# Fitting a helical minibinder to adenosylmethionine decarboxylase

An exposed β-sheet poses a chemical problem: a binder must cover its hydrophobic side chains while satisfying the polar groups among them and along its edges. Here the sheet belongs to adenosylmethionine decarboxylase from a Candidatus Woesearchaeota archaeon, and the binder is a 74-residue helical protein.

Target: MEGSHLVGYIQVGKGVDLSSVGAVRSMGKSVCGEAGFRVVSEHHYKFSKPDGITFCFILAESHMVVHTWPEERKLFFDVFSCHRRINSKKMLLILSRNFGGSVKKAAGMRY

Starting binder: MEESVEEVMRMQLEAMAETVKRRPPSRDREAFLEILILTFRHQEDAAREHGLPPIAEAARELRETAEELLRRER

Co-folded model of the target and the binder:
């Protein structure tokens, strides 16, 4: 059984709504679907002053957490899986495509 | 991409600290920290169950950091 952990930042395009819970949820669900993760539960918190969202997707054997900073057009992602090895190159492409941006910094590991 | 447990942990700590720094001491900061504690506890438990000690240890350290920050809010 192998696992992986991938964290990083995405610089997000102007048209992407990083302040809407529904928008962030939709983008996160799309990432999970493309990555083959099944979402078991969701938790989030919406901040104001400044605006931002922390969204946690609990997956059967994994998690994905997203933090947004709309004023900086920035998103932090944290993808962890105990049971499946995430191809980091593919995962980064899935993340950047679905969040409408480019990865500026990432770190990861396989275990 | 950087491949190291230390860099992964460092980036997680930076994101947590940056999020806390941007919010005044409040229930919002507490709610954020509670979500992180839940997340790191889930990771810690899953990693232990599946025999991944370095990952479980990293998750425990992150959870304890979030818990300490939460205590400072209270």
């Amino acid at each position: 059984m192998e696992g992986s952990h991938l964290v990083g930042y995405i610089q997000v395009g102007k048209g992407v709504d990083l302040s809407s819970v529904g928008a962030v949820r939709s983008m996160g669900k799309s990432v999970c679907g493309e990555a083959g993760f099944r979402v078991v539960s969701e938790h989030h918190y919406k901040f104001s002053k400044p605006d931002g969202i922390t969204f946690c997707f609990i997956l059967a054997e994994s998690h994905m957490v997203v933090h947004t900073w709309p004023e900086e057009r920035k998103l932090f992602f944290d993808v962890f899986s105990c049971h499946r090895r995430i191809n980091s190159k593919k995962m980064l492409l899935i993340l950047s495509r679905n969040f409408g941006g480019s990865v500026k910094k990432a770190a990861g590991m396989r275990y | 991409m950087e491949e190291s447990v230390e860099e992964v942990m460092r980036m997680q700590l930076e994101a947590m600290a940056e999020t806390v720094k941007r919010r005044p001491p409040s229930r919002d900061r507490e709610a954020f920290l509670e979500i992180l504690i839940l997340t790191f506890r889930h990771q810690e438990d899953a990693a232990r169950e599946h025999g991944l000690p370095p990952i479980a240890e990293a998750a425990r350290e992150l959870r304890e950091t979030a818990e300490e920050l939460l205590r400072r809010e209270r």

The binder's first helix lies across target Val7, Phe76 and Trp69, and its second crosses target Tyr45, Ile58 and Val65. Each variant is made from, and compared with, the best design so far, called the incumbent. All structures and effects come from computational prediction, not from measurement.

## p.Met1Leu/p.Ala46Ser

The pair p.Met1Leu/p.Ala46Ser gives a large predicted gain and becomes the incumbent. At the binder's N-terminus, leucine keeps methionine's contacts with target Leu6, Ala106 and Ala107 but gives up Ser88 and Gly108. In the second helix, Ser46 rests against target Cys82, which alanine only grazed. Hydrogen bonds also appear from binder Glu14 to target Tyr9 and from binder Arg23 to the backbone of target Pro50. The fit may improve broadly, but neither mutation can be credited alone.

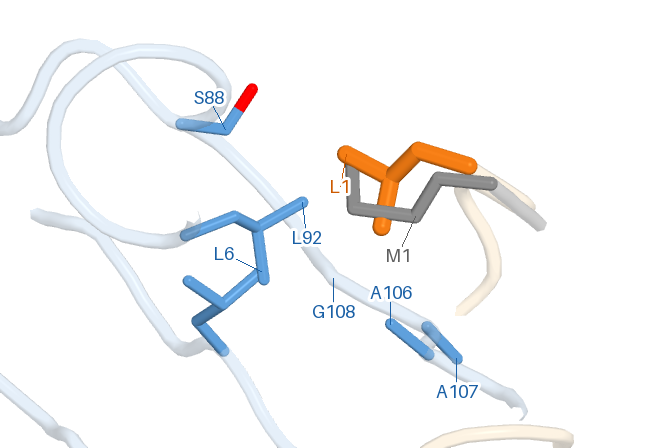
The p.Met1Leu site near target Leu6, Ala106 and Ala107, with the old side chain gray, the new one orange and target residues blue. Throughout, dashed lines are the polar contacts of just the one model drawn; the description keeps to bonds found in a majority of the models.

## p.Leu1Met/p.Arg23Ile

Combining p.Leu1Met/p.Arg23Ile is expected to hurt badly, and no reliable pose emerges. In the incumbent, Arg23 lies in the loop after the first helix, against target Phe47 and Pro50. Isoleucine is shorter and cannot donate its side-chain hydrogen bond. Since the starting design docks with Met1, suspicion falls mainly on position 23.

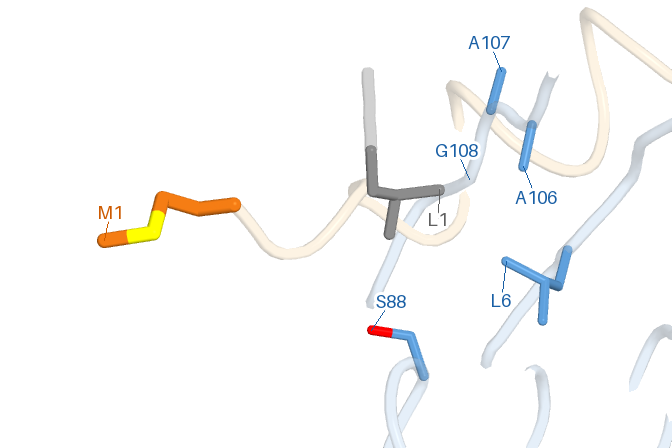
The p.Leu1Met site near target Leu6 and Ala107, with the variant overlaid on the earlier pose.

## p.Arg23Gln/p.Arg27Trp

A large predicted loss follows p.Arg23Gln/p.Arg27Trp. Binder Gln23 still meets target Phe47 but neither touches nor hydrogen-bonds to Pro50. Early in the second helix, Trp27 covers target Tyr45, which arginine merely brushed, and Phe47. Binder Arg22 meanwhile loses its salt bridge to target Glu72. The added aromatic contact apparently does not offset the lost polar interactions.

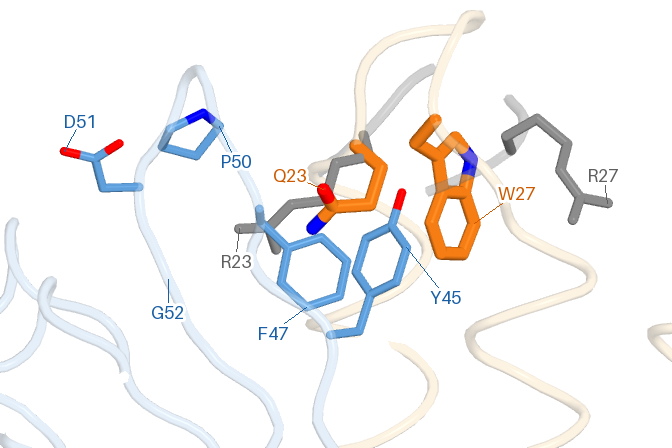
The p.Arg23Gln/p.Arg27Trp sites beside target Tyr45, Phe47 and Pro50.

## p.Glu2Gln/p.Val8Ile/p.Arg23Gln

The variant p.Glu2Gln/p.Val8Ile/p.Arg23Gln is expected to hurt severely and has no dependable placement. Binder Glu2 bonds to target Gly108 through its backbone, as glutamine also could. In the first helix, Val8 fits among target His5, Val7, Ala107 and Gly108, where an extra carbon might crowd. Removing Arg23 again is another possible cause.

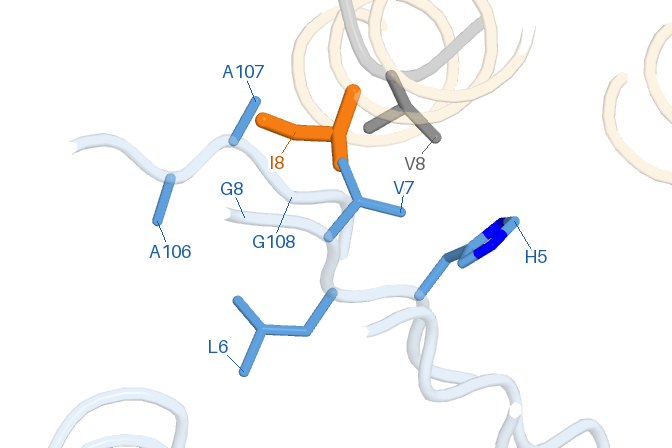
The p.Val8Ile site among target His5, Val7, Ala107 and Gly108, with the variant overlaid on the earlier pose.

## p.Glu3Asn

On its own, p.Glu3Asn is a predicted loss. Glutamate in this N-terminal segment hardly reaches target Gly108, whereas asparagine lies against Ala107 and hydrogen-bonds to the Gly108 backbone. However, binder Glu2 and Ser4 lose their backbone bonds to Gly108, and binder Leu1 leaves target Leu6. One attachment to the strand replaces another, apparently at a net cost in this incumbent.

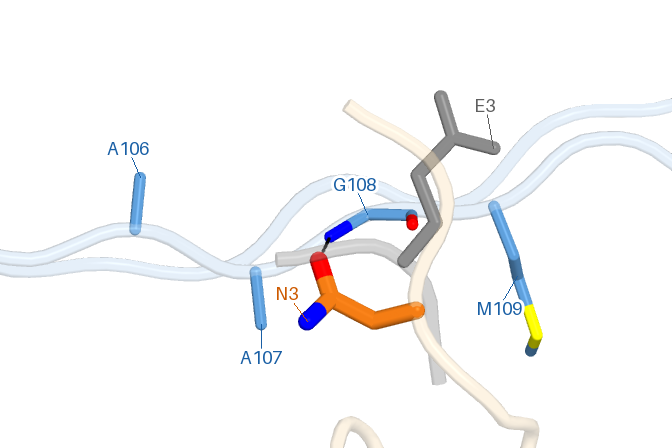
The p.Glu3Asn site beside target Ala107 and Gly108.

## p.Ala15Gln/p.Ala31Glu/p.Ile35Val

With p.Ala15Gln/p.Ala31Glu/p.Ile35Val, the predicted loss is large and the pose is unresolved. The incumbent's Ala15 and Ala31 face the rings of target Phe76 and Tyr45, respectively, where longer polar side chains may find little room. Valine also trims binder Ile35, which contacts target His44, Tyr45 and Thr54. Any of these could be responsible.

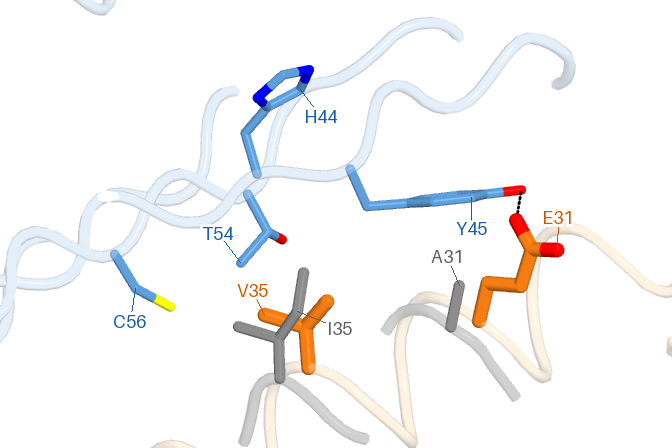
The p.Ala31Glu/p.Ile35Val sites near target His44, Tyr45 and Thr54.

## p.Ala47Phe/p.Leu52Ile

Introducing p.Ala47Phe/p.Leu52Ile is expected to hurt greatly, leaving no credible pose. Binder Ala47, late in the second helix, sits just within reach of target Phe80 and Cys82, so a phenyl ring may not fit. In the following loop, Leu52 contacts target Cys82 and Tyr111, and isoleucine's earlier branching could disturb that arrangement.

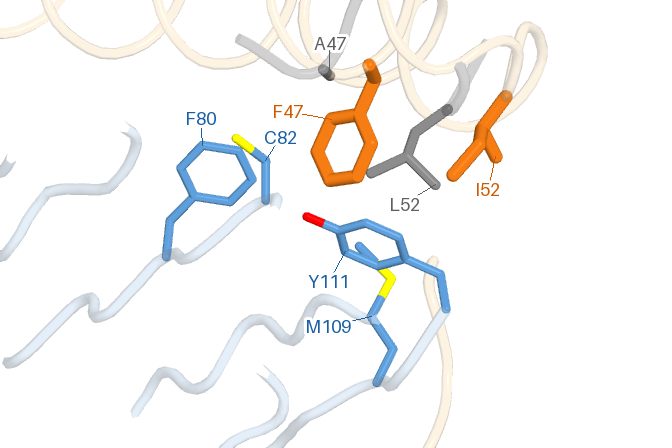
The p.Ala47Phe/p.Leu52Ile sites near target Phe80, Cys82 and Tyr111.

## p.Pro25Leu

The mutation p.Pro25Leu is expected to help and joins the incumbent. Neither residue makes lasting contact with the target from this loop position. Elsewhere, binder Glu14 loses its bond to target Tyr9 and binder Thr19 leaves target Phe47, so contacts do not explain the gain. Removing proline's ring may let the loop settle differently.

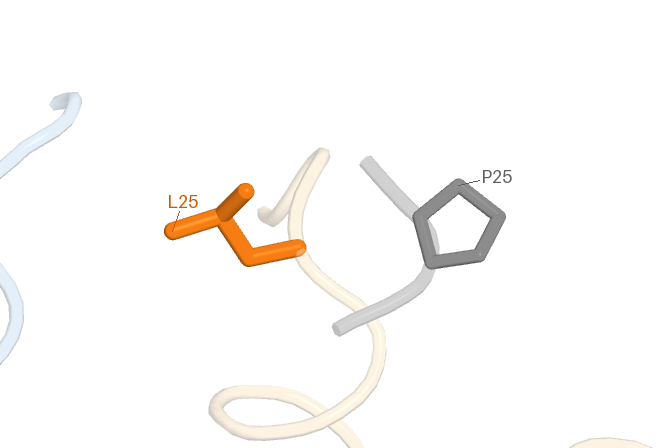
The p.Pro25Leu site, with no target residue close enough to be drawn.

## p.Leu1Ile/p.Ser4Thr

The substitutions p.Leu1Ile/p.Ser4Thr bring a predicted loss. Binder Ile1 keeps target Ala106 and Ala107 but loses Leu6. Binder Thr4 only skims target Gly108 and Met109, without serine's backbone bond to Gly108. Both new residues branch at the β-carbon, which may hinder this segment's approach to the strand.

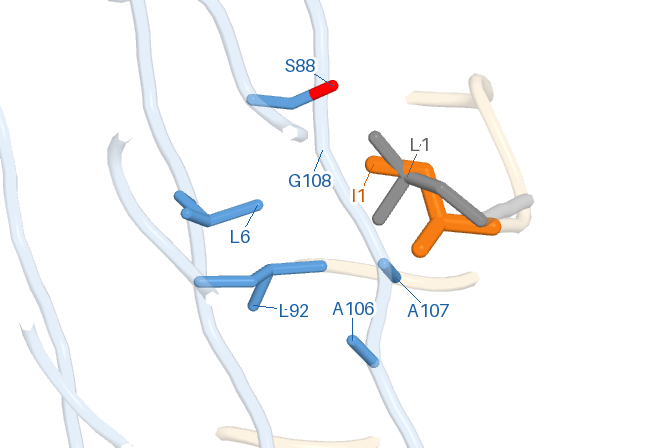
The p.Leu1Ile site near target Leu6, Ala106 and Ala107.

## p.His50Asn

A large loss is predicted for p.His50Asn. At the end of the binder's second helix, histidine contacts target Met1, Glu61 and Cys82 and hydrogen-bonds to Glu61. The variant docks differently, with Asn50 against target Phe47 and bonded to Ser48. These new contacts reflect relocation, and suggest that this incumbent relies on histidine to hold its position.

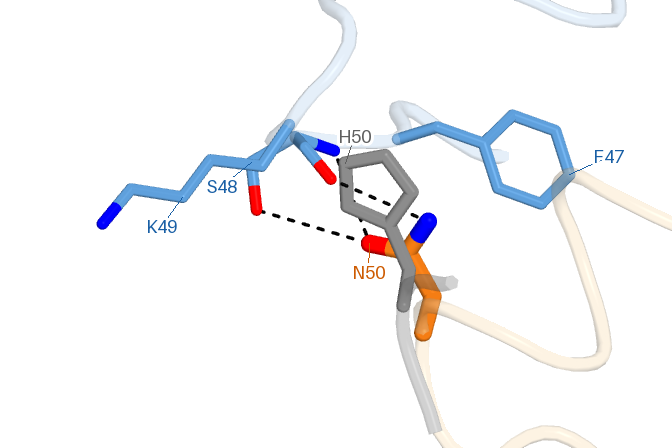
The p.His50Asn site near target Phe47 and Ser48, with the old binder overlaid on the new pose.

## p.Pro24Glu

Making p.Pro24Glu is expected to hurt considerably. The binder's loop proline lightly touches target Lys49, and glutamate makes no persistent contact despite its complementary charge. So small a change in contacts does not explain the loss.

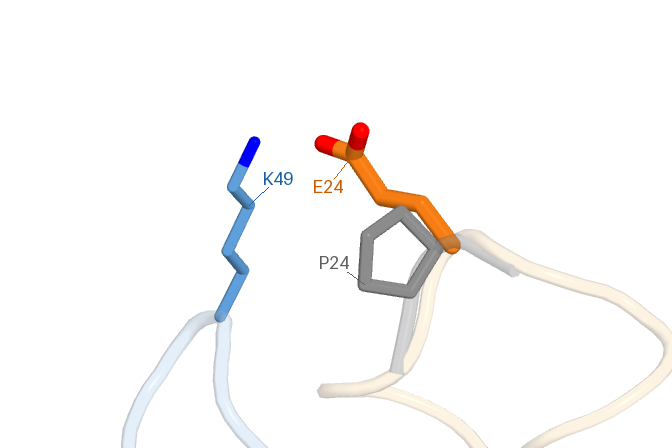
The p.Pro24Glu site near target Lys49.

## p.Leu1Val

The single mutation p.Leu1Val causes a large predicted loss, with no trustworthy pose. Valine is shorter than leucine and β-branched, and may fail to span target Leu6, Ala106 and Ala107. Together with the isoleucine variant, this suggests that the N-terminal side chain needs reach and slenderness near the backbone.

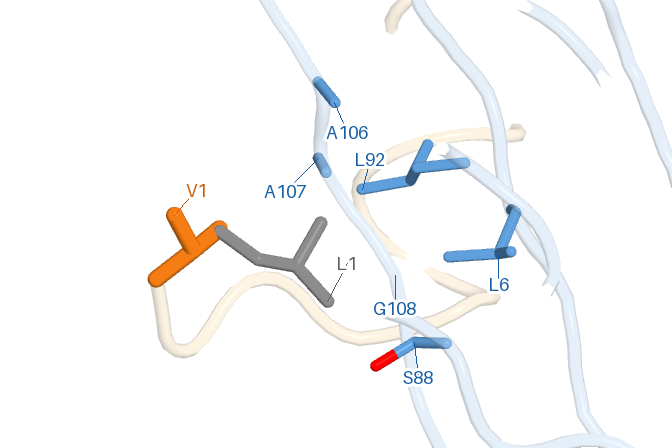
The p.Leu1Val site near target Leu6, Ala106 and Ala107, with the variant overlaid on the earlier pose.

## p.Glu3Asn

In the incumbent carrying Leu25, p.Glu3Asn yields a predicted gain and is kept. Glutamate's glancing contacts with target Gly108 and Arg110 give way to packing on Ala107 and hydrogen bonds to the Gly108 backbone. Binder Glu2 and Ser4 again surrender their bonds, but now binder Leu1 gains target Ser88 and Gly108 with no loss of Leu6. Better seating of the terminus may explain the reversal, although any link to distant Leu25 is unclear.

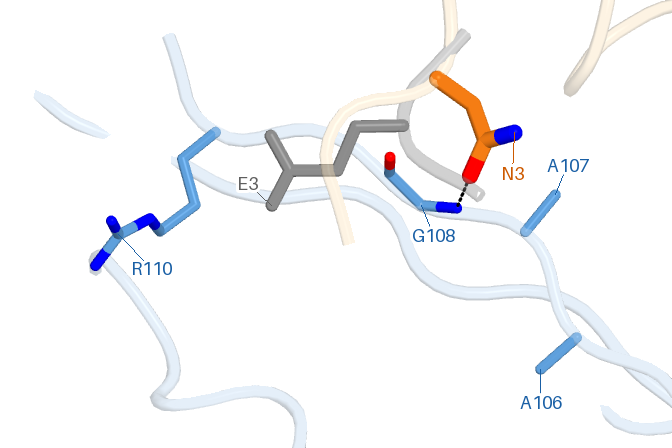
The p.Glu3Asn site beside target Ala107, Gly108 and Arg110.

## p.Ser4Pro/p.Leu38Glu

Together, p.Ser4Pro/p.Leu38Glu are expected to hurt sharply. In the second helix, Leu38 covers target His43 and Ile58, a poor environment for a carboxylate. The binder adopts another pose, in which Glu38 meets target Tyr9 and forms salt bridges with Lys74 and Lys105. Position 4 moves from the fringe of target Met109 to His43. Avoiding a buried charge could drive the shift, though proline may contribute.

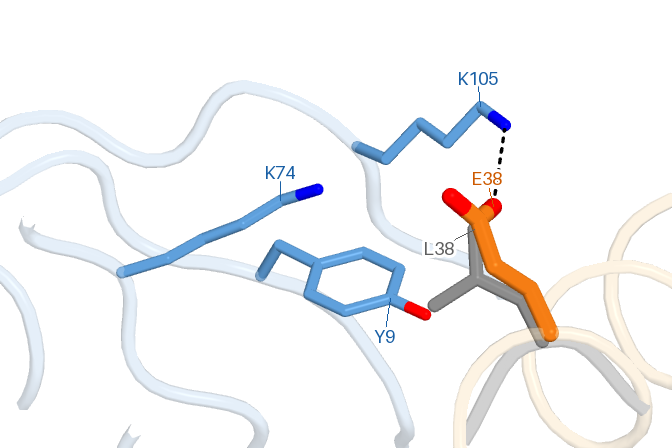
The p.Leu38Glu site near target Tyr9, Lys74 and Lys105, with the old binder overlaid on the new pose.

## p.Ala47Arg/p.Leu52Phe

The predicted loss from p.Ala47Arg/p.Leu52Phe is large. Again the binder relocates: position 47 leaves the vicinity of target Phe80 and Cys82 for Phe47, bonding to the backbones of target Pro50 and Thr68, while position 52 trades target Tyr111 for Tyr45. As with the earlier pair at these positions, extra bulk may be incompatible with the original pose.

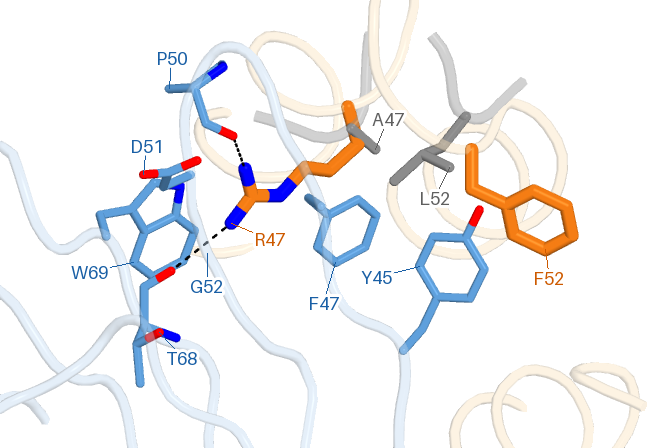
The p.Ala47Arg/p.Leu52Phe sites near target Tyr45, Phe47, Pro50 and Thr68, with the old binder overlaid on the new pose.

## p.Ile35Leu/p.Thr39Val/p.His50Asn

The combination p.Ile35Leu/p.Thr39Val/p.His50Asn, all in the second helix, is expected to help and becomes the incumbent. Binder Leu35 keeps target His44 and Thr54, exchanging Tyr45 for His43 and Cys56. Binder Val39 retains threonine's contacts with target Cys56, His63 and Val65, replacing a hydroxyl with a methyl in largely nonpolar surroundings.

Binder Asn50 now preserves histidine's bond to target Glu61 and contact with Cys82, though not with Met1. Binder Arg23 loses its bond to target Pro50. Improved central packing may make asparagine tolerable, but the contributions are not separated, and Asn3 is also new since its earlier test.

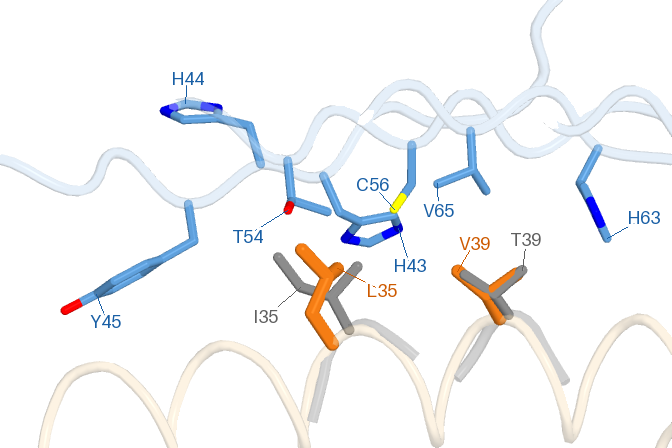
The p.Ile35Leu/p.Thr39Val sites over target His43, Thr54, Cys56 and Val65.

## p.Pro24Glu

Here p.Pro24Glu is predicted to be roughly neutral, and the incumbent stands. Glutamate, like proline, only brushes target Lys49, while binder Arg23 regains its bond to the target Pro50 backbone. The earlier penalty therefore seems to depend on the surrounding sequence.

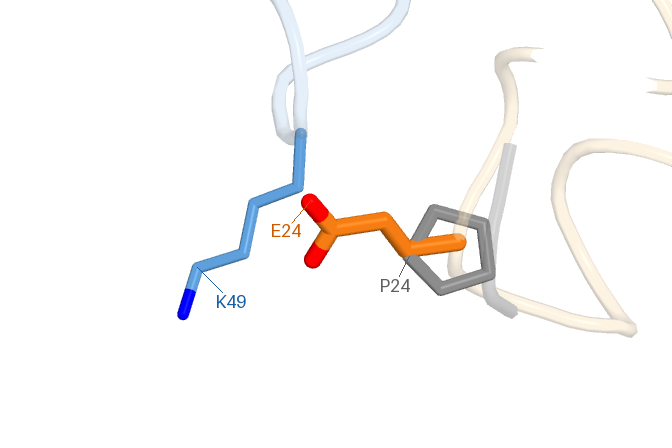
The p.Pro24Glu site beside target Lys49.

## The resulting design

The best design carries p.Met1Leu/p.Glu3Asn/p.Pro25Leu/p.Ile35Leu/p.Thr39Val/p.Ala46Ser/p.His50Asn. It shows a large predicted gain over the start, with a confidently modelled interface.

Final binder: LENSVEEVMRMQLEAMAETVKRRPLSRDREAFLELLILVFRHQEDSARENGLPPIAEAARELRETAEELLRRER

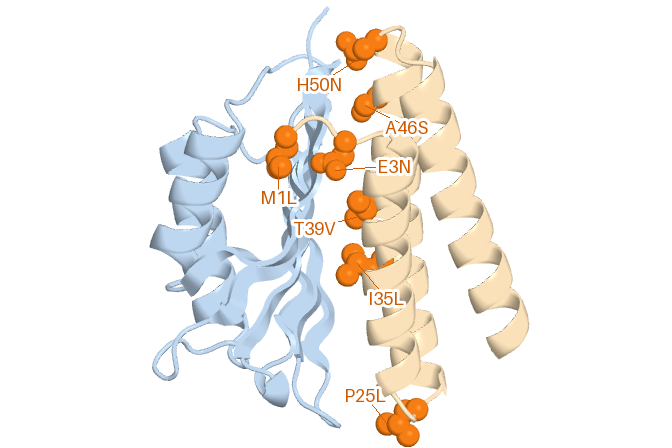
The final complex, with the target pale blue, the binder pale orange and side chains differing from the start shown as orange spheres.

## What this target wants from a binder

The predictions favor close nonpolar packing across the sheet. Binder Val8, Met11 and Ala15 cover the region around target Val7 and Phe76. Binder Phe32, Leu35, Leu38 and Val39 cover target Phe47, Thr54, Cys56, Ile58 and Val65, while binder Leu52 and Ile55 meet target Tyr111. At the strand bearing target Ala106 to Gly108, they favor leucine at binder position 1 and, in the later background, asparagine at position 3 to bond with the backbone.

Polar partners complete the modelled interface: binder Gln12 with target Asp78, binder Arg22 with target Glu71 and Glu72, binder Asp28 with target Tyr45, and a hydrogen-bonding residue at binder position 50 with target Glu61. Binder Arg23 appears worth keeping against target Phe47 and Pro50, even without its hydrogen bond.

The predictions disfavor β-branching at binder position 1. Less certainly, because these mutations never occur alone, they disfavor replacing Arg23, enlarging Ala15, Ala31 or Ala47, and placing a charge at position 38. New contacts in a displaced pose do not signal improvement, and the outcomes at positions 3, 24 and 50 show that a mutation's predicted value can change with the rest of the binder.